Shaping a nanobody against a MerR family regulator

This site on a MerR family regulatory protein from Pseudonocardia poses a mixed chemical problem. Its largely helical surface sets leucine, alanine and aromatic side chains among charged and hydroxyl-bearing ones, so a binder must cover greasy patches without leaving buried polar groups unpartnered.

Target sequence: MTERPLLTASELAKATGLSVRTIQRYRSMGKLTPETVTPGGQARYNFDKAKRELDALAREARERHGG

Starting nanobody, the first lead: QVQLQESGGGLVQAGGSLRLSCAASGNVSSIDYMGWYRQAPGKEREFVASILGGIITDYADSVKGRFTISRDNAKNTVYLQMNSLKPEDTAVYYCAVGEFDYRSGGFVLGYWGQGTQVTVSS

In silico complex, binder last:
């Protein structure tokens, strides 16, 4: 288990170059999975897991358009 | 609505390098996914590389290790650095941008550039 801190949606957006709105949209559609959710409903992300899920989403686009 | 303009193509010797650029204009705040595709004469258009956000990249096996995609969000510009070029890389290179389609759960490539010719001589 890593000891690195989990990221907020804003921190993940900054690290990936996506907007916060996009991060939250991908979460709501099940394309991005929080590691934990606070009692207030705020998502927290593991960067490596989130990166792998985003990689998979991008690969899906490639497969639909020739690849 | 998005307009795409490719540049940077040309003639180069095998083993050489080129850098392609694709500048996006219009409603660019919604662009998540940008990619490069290529089509050689008599062949189907094929995937080359893509970038989602700023760091989520993917590459065709044939270009992995030789090509690098990157993005300048401040300029809404995507780049393709092509090193160690081979004659089989000769093609028209197209920039494309995708929008996320909630119905399909993936990206739809709704906007394409006009293409830029890359010719690699042996």
């Amino acid at each position: 288990m890593t000891e690195r801190p989990l990221l907020t949606a804003s921190e993940l957006a900054k690290a990936t170059g996506l907007s916060v709105r996009t991060i939250q949209r991908y979460r709501s559609m099940g394309k991005l999975t929080p590691e934990t959710v606070t009692p207030g409903g705020q998502a927290r992300y593991n960067f490596d897991k989130a990166k792998r899920e985003l990689d998979a989403l991008a690969r899906e686009a490639r497969e639909r358009h020739g690849g | 609505q998005v307009q795409l303009q490719e540049s940077g193509g040309g003639l180069v010797q095998a083993g050489g390098s080129l850098r392609l650029s694709c500048a996006a204009s219009g409603n660019v705040s919604s662009i998540d996914y940008m990619g490069w595709y290529r089509q050689a004469p008599g062949k189907e258009r094929e995937f080359v590389a893509s970038i989602l956000g700023g760091i989520i990249t993917d590459y065709a096996d044939s270009v992995k290790g030789r090509f690098t995609i990157s993005r300048d969000n401040a300029k809404n510009t995507v780049y393709l650095q092509m090193n160690s070029l081979k004659p089989e890389d000769t093609a028209v290179y197209y920039c494309a941008v995708g929008e996320f389609d909630y119905r399909s759960g993936g990206f739809v490539l709704g906007y394409w550039g006009q293409g830029t010719q890359v010719t690699v001589s042996s």

All structures and binding outcomes here are computed, not measured. Numbering runs sequentially along each chain, without an antibody scheme. Every mutation is in the binder and is made on the current lead, which only a better candidate replaces.

1. Q: Asp32 in CDR1 touches target Leu18, hydrogen-bonds to Thr22 and Tyr26, and forms a salt bridge with Arg25. Is binding diminished in the Asp32Tyr variant? A: Yes, predicted binding is greatly diminished. No reliable bound arrangement emerges, perhaps because a bulky, neutral ring cannot replace the carboxylate in this polar patch.

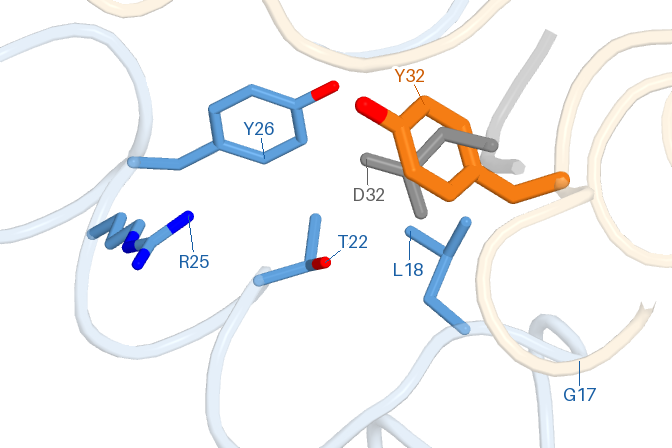
Asp32Tyr, with the old side chain gray, the new one orange, and target residues including Thr22, Arg25 and Tyr26 blue. Dashes in these pictures mark polar contacts in a single prediction; some don't hold up in repeat predictions, and the text doesn't count them.

2. Q: Gly53 in CDR2 grazes target Thr16, Gly17 and Leu18. Would dropping Gly53Tyr mean missing a better binder? A: No, drop it; predicted binding declines sharply. The complex cannot be modelled with confidence, and there may be too little room for a ring.

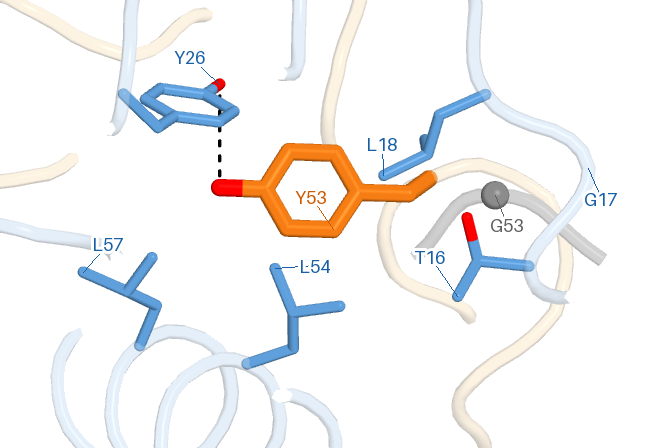
Gly53Tyr beside target Thr16, Gly17 and Leu18.

3. Q: Leu52 in CDR2 rests against target Leu18, Leu54 and Ala58. Does Leu52His hold the target more firmly than the current lead does? A: No, less firmly in the model. Histidine hydrogen-bonds to target Tyr26 and contacts Leu57 and Ala58, which apparently fails to repay the lost hydrophobic contact with Leu18 and Leu54.

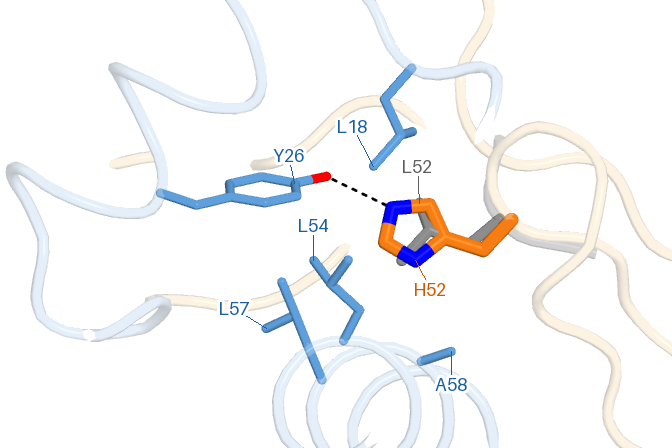
Leu52His among target Leu18, Tyr26, Leu54, Leu57 and Ala58.

4. Q: Tyr59 in CDR2 hydrogen-bonds through its backbone to target Arg62. Should I expect Tyr59Arg to boost binding? A: No, expect little change, so tyrosine stays. Arginine keeps the same bond, presumably because the main chain supplies it.

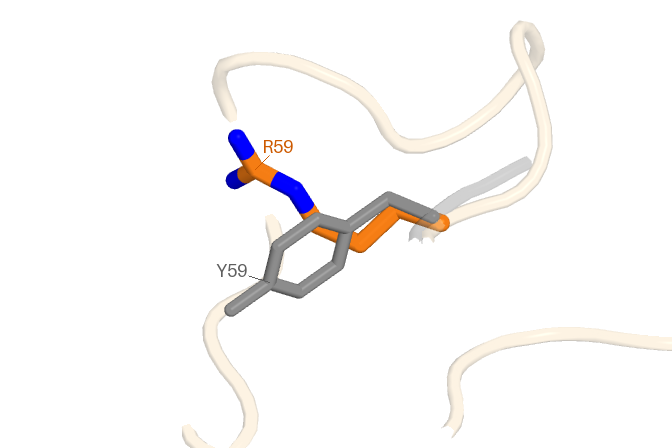
Tyr59Arg, with no target residue near enough to draw.

5. Q: Ile55 in CDR2 nestles against target Thr16, Phe47 and Lys51. Following Ile55Gly, how does the binder compare with the current lead? A: It is predicted to bind far worse. Its placement becomes uncertain, probably because glycine removes a hydrophobic anchor and loosens the loop.

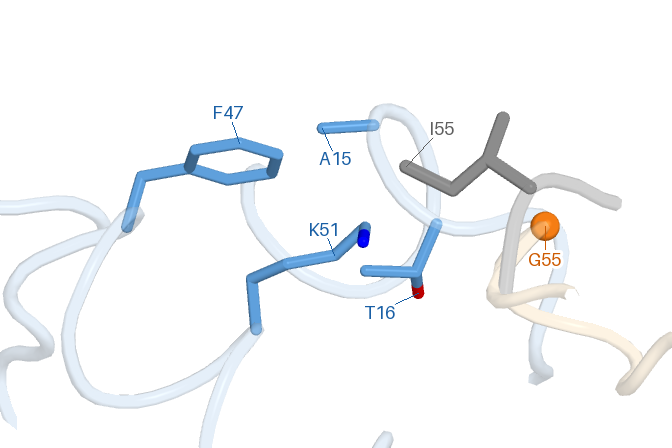
Ile55Gly overlaid on the earlier pose, near target Thr16, Phe47 and Lys51.

6. Q: Neighbouring Ile56 lies against target Thr16, Leu54 and Asp55. Does Ile56Gly diminish binding? A: Yes, severely, by prediction. No dependable complex results, suggesting that this stretch of target helix needs a side chain to cover it.

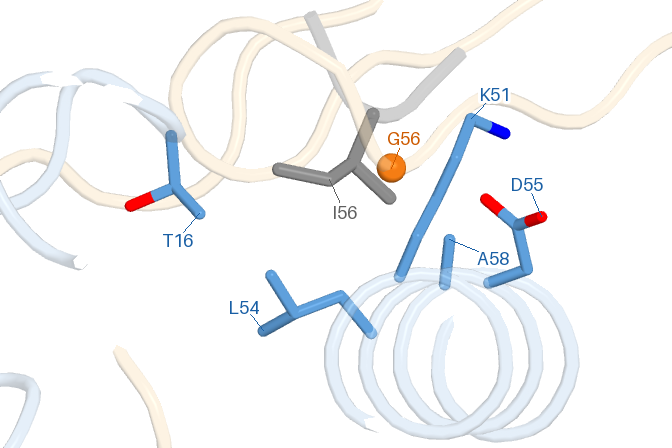
Ile56Gly beside target Thr16, Leu54 and Asp55.

7. Q: Leu52 and Ile56 share target Leu54, while Leu109 in CDR3 meets target His65. I'm tempted to drop Leu52Val + Ile56Leu + Leu109Asn; would I miss a better binder? A: No, computed binding falls steeply. No convincing fit is found. Reshaping the two CDR2 side chains may spoil their packing, but the three effects are not separated here.

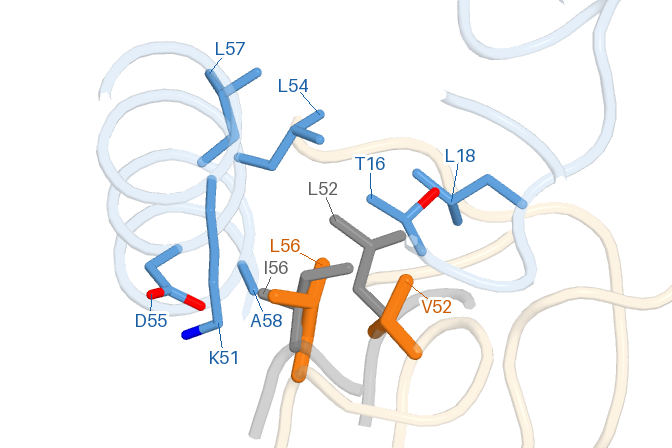
Leu52Val and Ile56Leu near target Leu18, Leu54 and Ala58.

8. Q: Tyr33 contacts target Ala58 and Ala61, Ile55 meets target Thr16, Phe47 and Lys51, and Ser104 brushes target Arg64. Does Tyr33Ser + Ile55Lys + Ser104Ile give a firmer hold? A: No, the predicted hold is much weaker. The binder has no trustworthy placement; losing a ring and putting a positive charge near target Lys51 could both contribute.

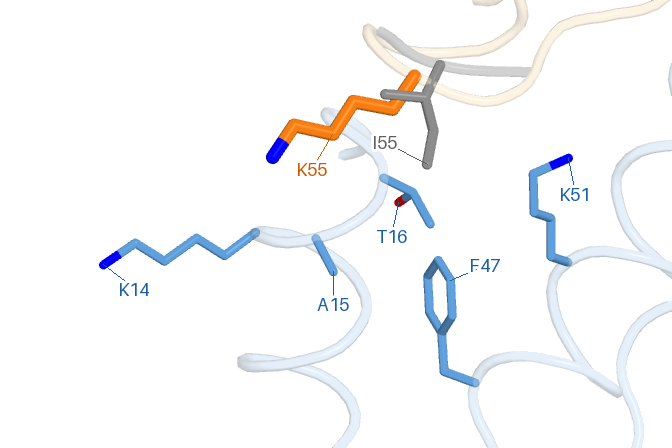
Ile55Lys near target Thr16, Phe47 and Lys51.

9. Q: Leu109 leans on target His65. Should I expect Leu109Asn alone to boost binding? A: Yes, a boost is predicted, and this becomes the current lead. Asparagine makes no lasting contact, but the binder shifts. Its Phe100 and Tyr102 reach target Ala61, and Tyr102 also meets target Leu57, while Asp32 loses target Leu18 and Arg25. The benefit seems to come indirectly, through CDR3 packing.

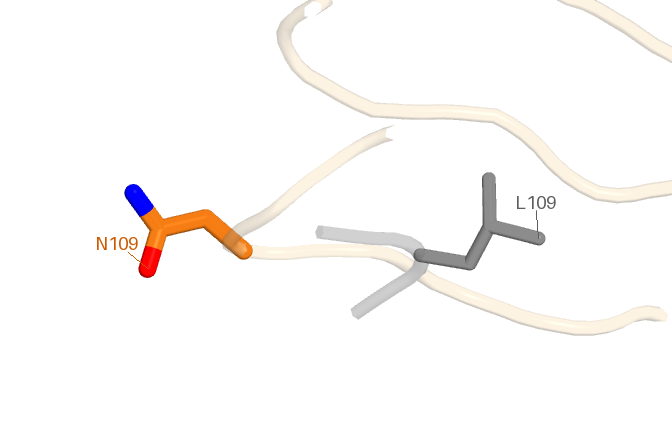
Leu109Asn with the binders superimposed and no target residue near enough to draw.

10. Q: Leu52 now touches target Leu18, Ile55 retains its partners, and the Thr57 backbone bonds to target Asp55. Following Leu52Val + Ile55Phe + Thr57Tyr, how does binding compare? A: It is computed to be far worse than the current lead's. No clear binding mode remains, possibly because two added rings and a shortened side chain distort the CDR2 surface.

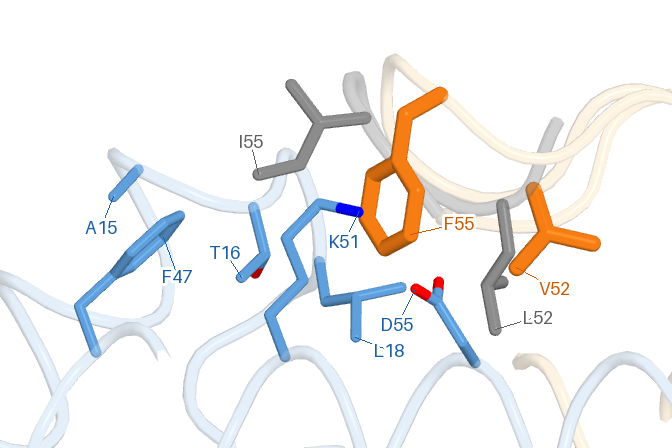
Leu52Val and Ile55Phe near target Thr16, Leu18, Phe47 and Lys51.

11. Q: Ile56 now contacts target Leu54 and Asp55. Is binding diminished in the Ile56Val variant? A: No, predicted binding is about the same, and isoleucine stays. Valine keeps both contacts, so a smaller branched hydrophobe apparently suffices where glycine does not.

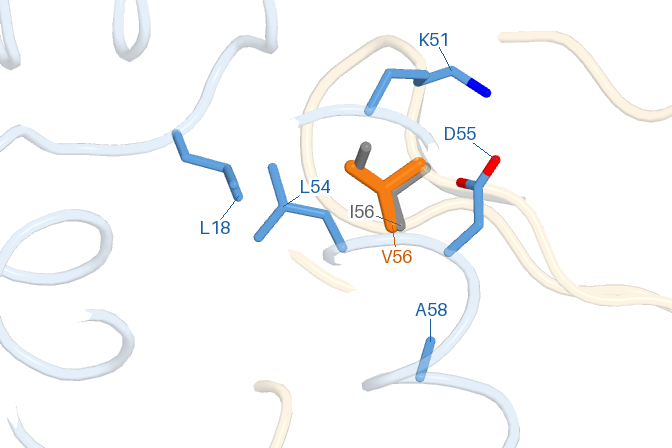
Ile56Val beside target Leu54 and Asp55.

12. Q: Leu52 and, lightly, Gly53 touch target Leu18, while Asp58 forms salt bridges with target Arg59 and Arg62. Would dropping Leu52Ser + Gly53Glu + Asp58Glu forfeit a better binder? A: No, modelled binding declines heavily. The arrangement is unresolved, and lost hydrophobic contact, crowding at position 53 or altered salt-bridge geometry could each be responsible.

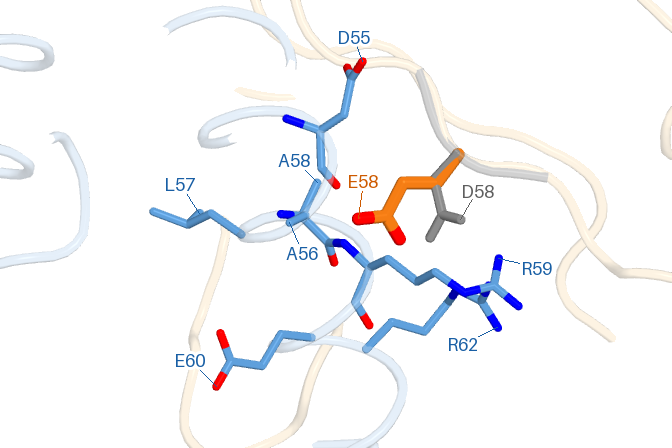
Asp58Glu overlaid on the earlier pose, near target Arg59 and Arg62.

13. Q: Asp32 now only skims target Thr22. I'm curious: does Asp32Glu leave the target more firmly bound? A: Yes, more firmly by prediction, making this the current lead. Glutamate hydrogen-bonds to target Ser19, including its backbone, and to Thr22. Its extra methylene probably brings the carboxylate within reach. Binder Tyr102 also gains contact with target Tyr26.

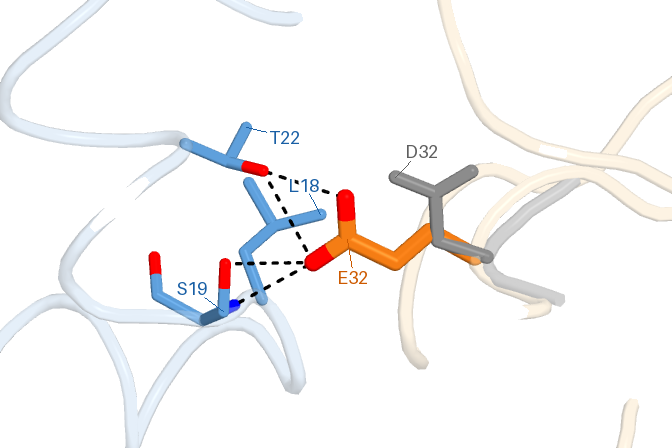
Asp32Glu beside target Leu18, Ser19 and Thr22.

14. Q: Gly110 in CDR3 has no persistent target contact. Should I expect Gly110Thr to boost binding? A: No, expect a decline. Threonine also lacks a steady partner, but the binder moves. Despite gains elsewhere, its Phe100 leaves target Ala58 and Ala61 and its Tyr102 loses a backbone bond to target Tyr26, which may explain the cost.

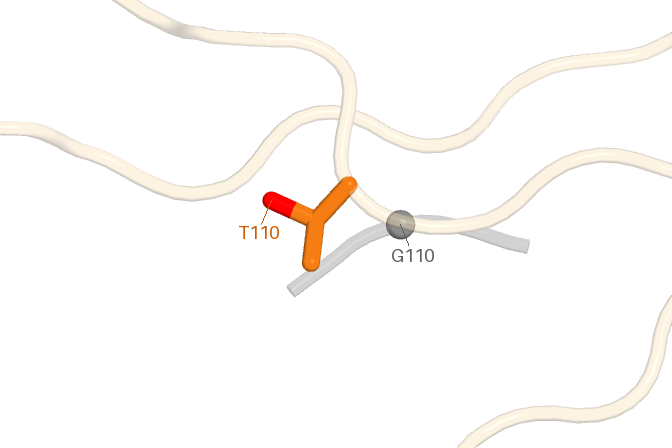
Gly110Thr, with no target residue within drawing range.

15. Q: Tyr59 lightly touches target Arg62, Arg103 grazes target Met29, and Gly105 skims target Ala61, Arg62 and His65. How does Tyr59Asn + Arg103Lys + Gly105Pro compare with the current lead? A: It is predicted to bind worse. All three positions remain marginal, so the contacts do not explain the decline.

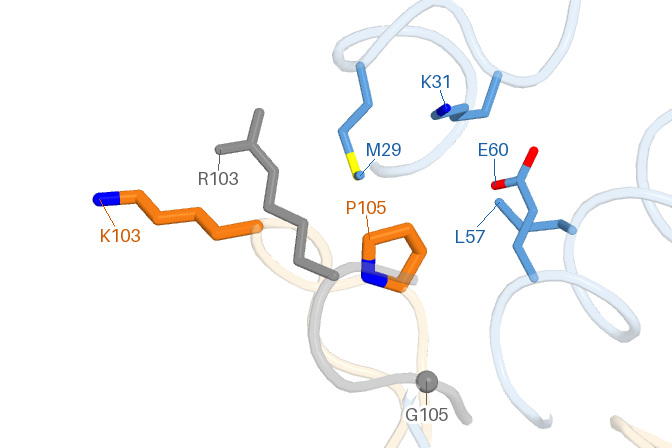
Arg103Lys and Gly105Pro, binders superimposed, near target Met29, Lys31, Leu57 and Glu60.

16. Q: Tyr102 spreads across target residues including Tyr26, Met29, Lys31 and Ala61, the Ser104 backbone bonds to target His65, and Gly110 has no steady partner. Does Tyr102Thr + Ser104Leu + Gly110Thr diminish binding? A: No, predicted binding is enhanced, and all three enter the current lead. Thr102 keeps only target Met29, Leu104 brushes target Lys31 and Arg64, and Thr110 stays unengaged. The binder resettles, adding contacts from its Glu32, Tyr33 and Tyr37 to target Ser19, Ala61 and Arg62, respectively. That repositioning may be the benefit, though no single mutation can be credited, and Gly110Thr alone is unfavorable.

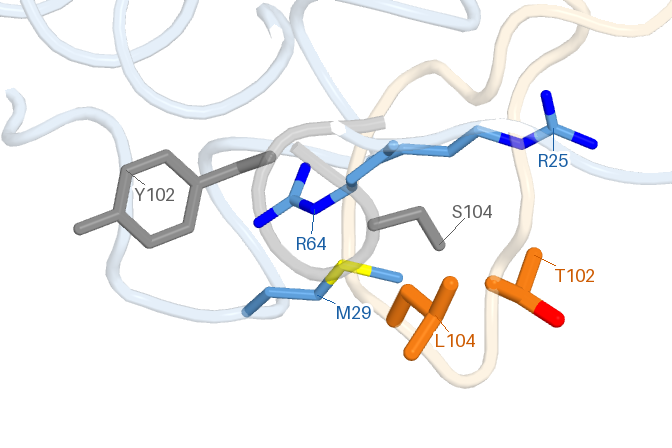
Tyr102Thr and Ser104Leu, binders superimposed, near target Arg25, Met29 and Arg64.

17. Q: The Tyr59 backbone bonds to target Arg62, Phe107 rests on target Thr22, and Val108 meets target Arg64 and His65. Would dropping Tyr59Asn + Phe107Val + Val108Ile mean missing a better binder? A: No, expected binding is far poorer. Asn59 and Val107 make only glancing contacts, and Ile108 makes no stable one. The binder shifts and loses the Glu32, Tyr33 and Tyr37 contacts just gained, probably compounding the damage.

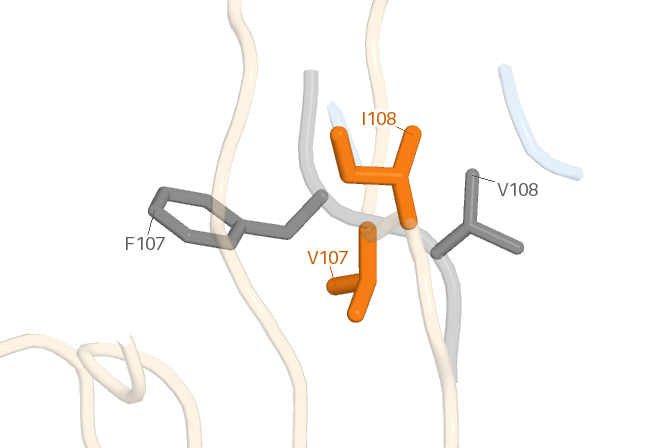
Phe107Val and Val108Ile, binders superimposed, with no target residue close enough to show.

18. Q: Thr102 touches target Met29. Does Thr102Glu hold the target more firmly? A: No, about as firmly in the model, so threonine stays. Glutamate forms a salt bridge with target Arg25, perhaps offset by losing the Met29 contact and a bond from binder Asn109 to the backbone of target Arg64.

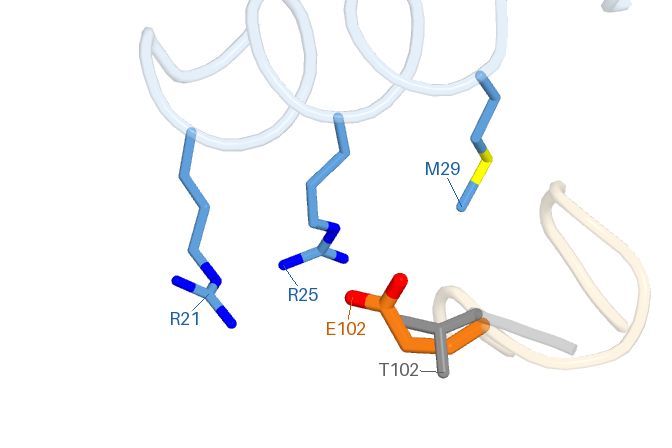
Thr102Glu near target Arg21, Arg25 and Met29.

19. Q: Glu32 bonds to target Ser19 and Thr22, Ile56 contacts target Thr16, Lys51, Leu54 and Asp55, and Phe107 meets target Thr22. Should I expect a boost from Glu32His + Ile56Thr + Phe107Leu? A: No, expect a large decline. No credible complex emerges, plausibly because the carboxylate disappears just as two hydrophobic contacts are altered.

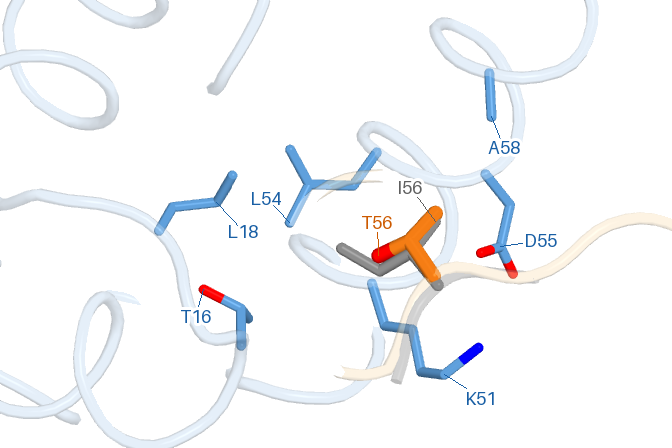
Ile56Thr beside target Thr16, Lys51, Leu54 and Asp55.

The best design is candidate 16, which carries Asp32Glu + Tyr102Thr + Ser104Leu + Leu109Asn + Gly110Thr. Its interface is modelled with confidence, and it is predicted to bind far better than the starting nanobody.

Final sequence: QVQLQESGGGLVQAGGSLRLSCAASGNVSSIEYMGWYRQAPGKEREFVASILGGIITDYADSVKGRFTISRDNAKNTVYLQMNSLKPEDTAVYYCAVGEFDTRLGGFVNTYWGQGTQVTVSS

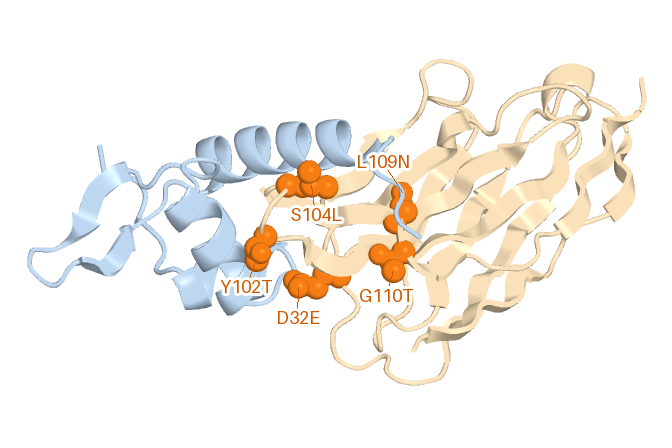
The whole final complex, with the target pale blue, the binder pale orange, and side chains that differ from the start as orange spheres.

What does this target want from a binder? The predictions favor an aliphatic CDR2 core: Leu52 against target Leu18 and Ala58, Ile55 against target Thr16, Phe47 and Lys51, and isoleucine or valine at 56 against target Leu54 and Asp55. They also favor glutamate at binder position 32, long enough to reach target Ser19 and Thr22.

Around that core, the favored design keeps Gly53, a backbone bond from Gly54 to target Thr16, and a salt bridge from Asp58 to target Arg62. Its Phe100 covers target Thr22, Arg25, Tyr26 and Met29, while its Asn109, initially unengaged, ends up hydrogen-bonding to target Arg64, His65 and Gly66. Binder position 59 tolerates arginine, and 102 accepts threonine or glutamate.

The predictions argue against tyrosine at binder positions 32 or 53, histidine at 52, and glycine at 55 or 56. CDR3 mutations are best judged across the whole interface, because even a residue with no steady contact can change how the binder sits.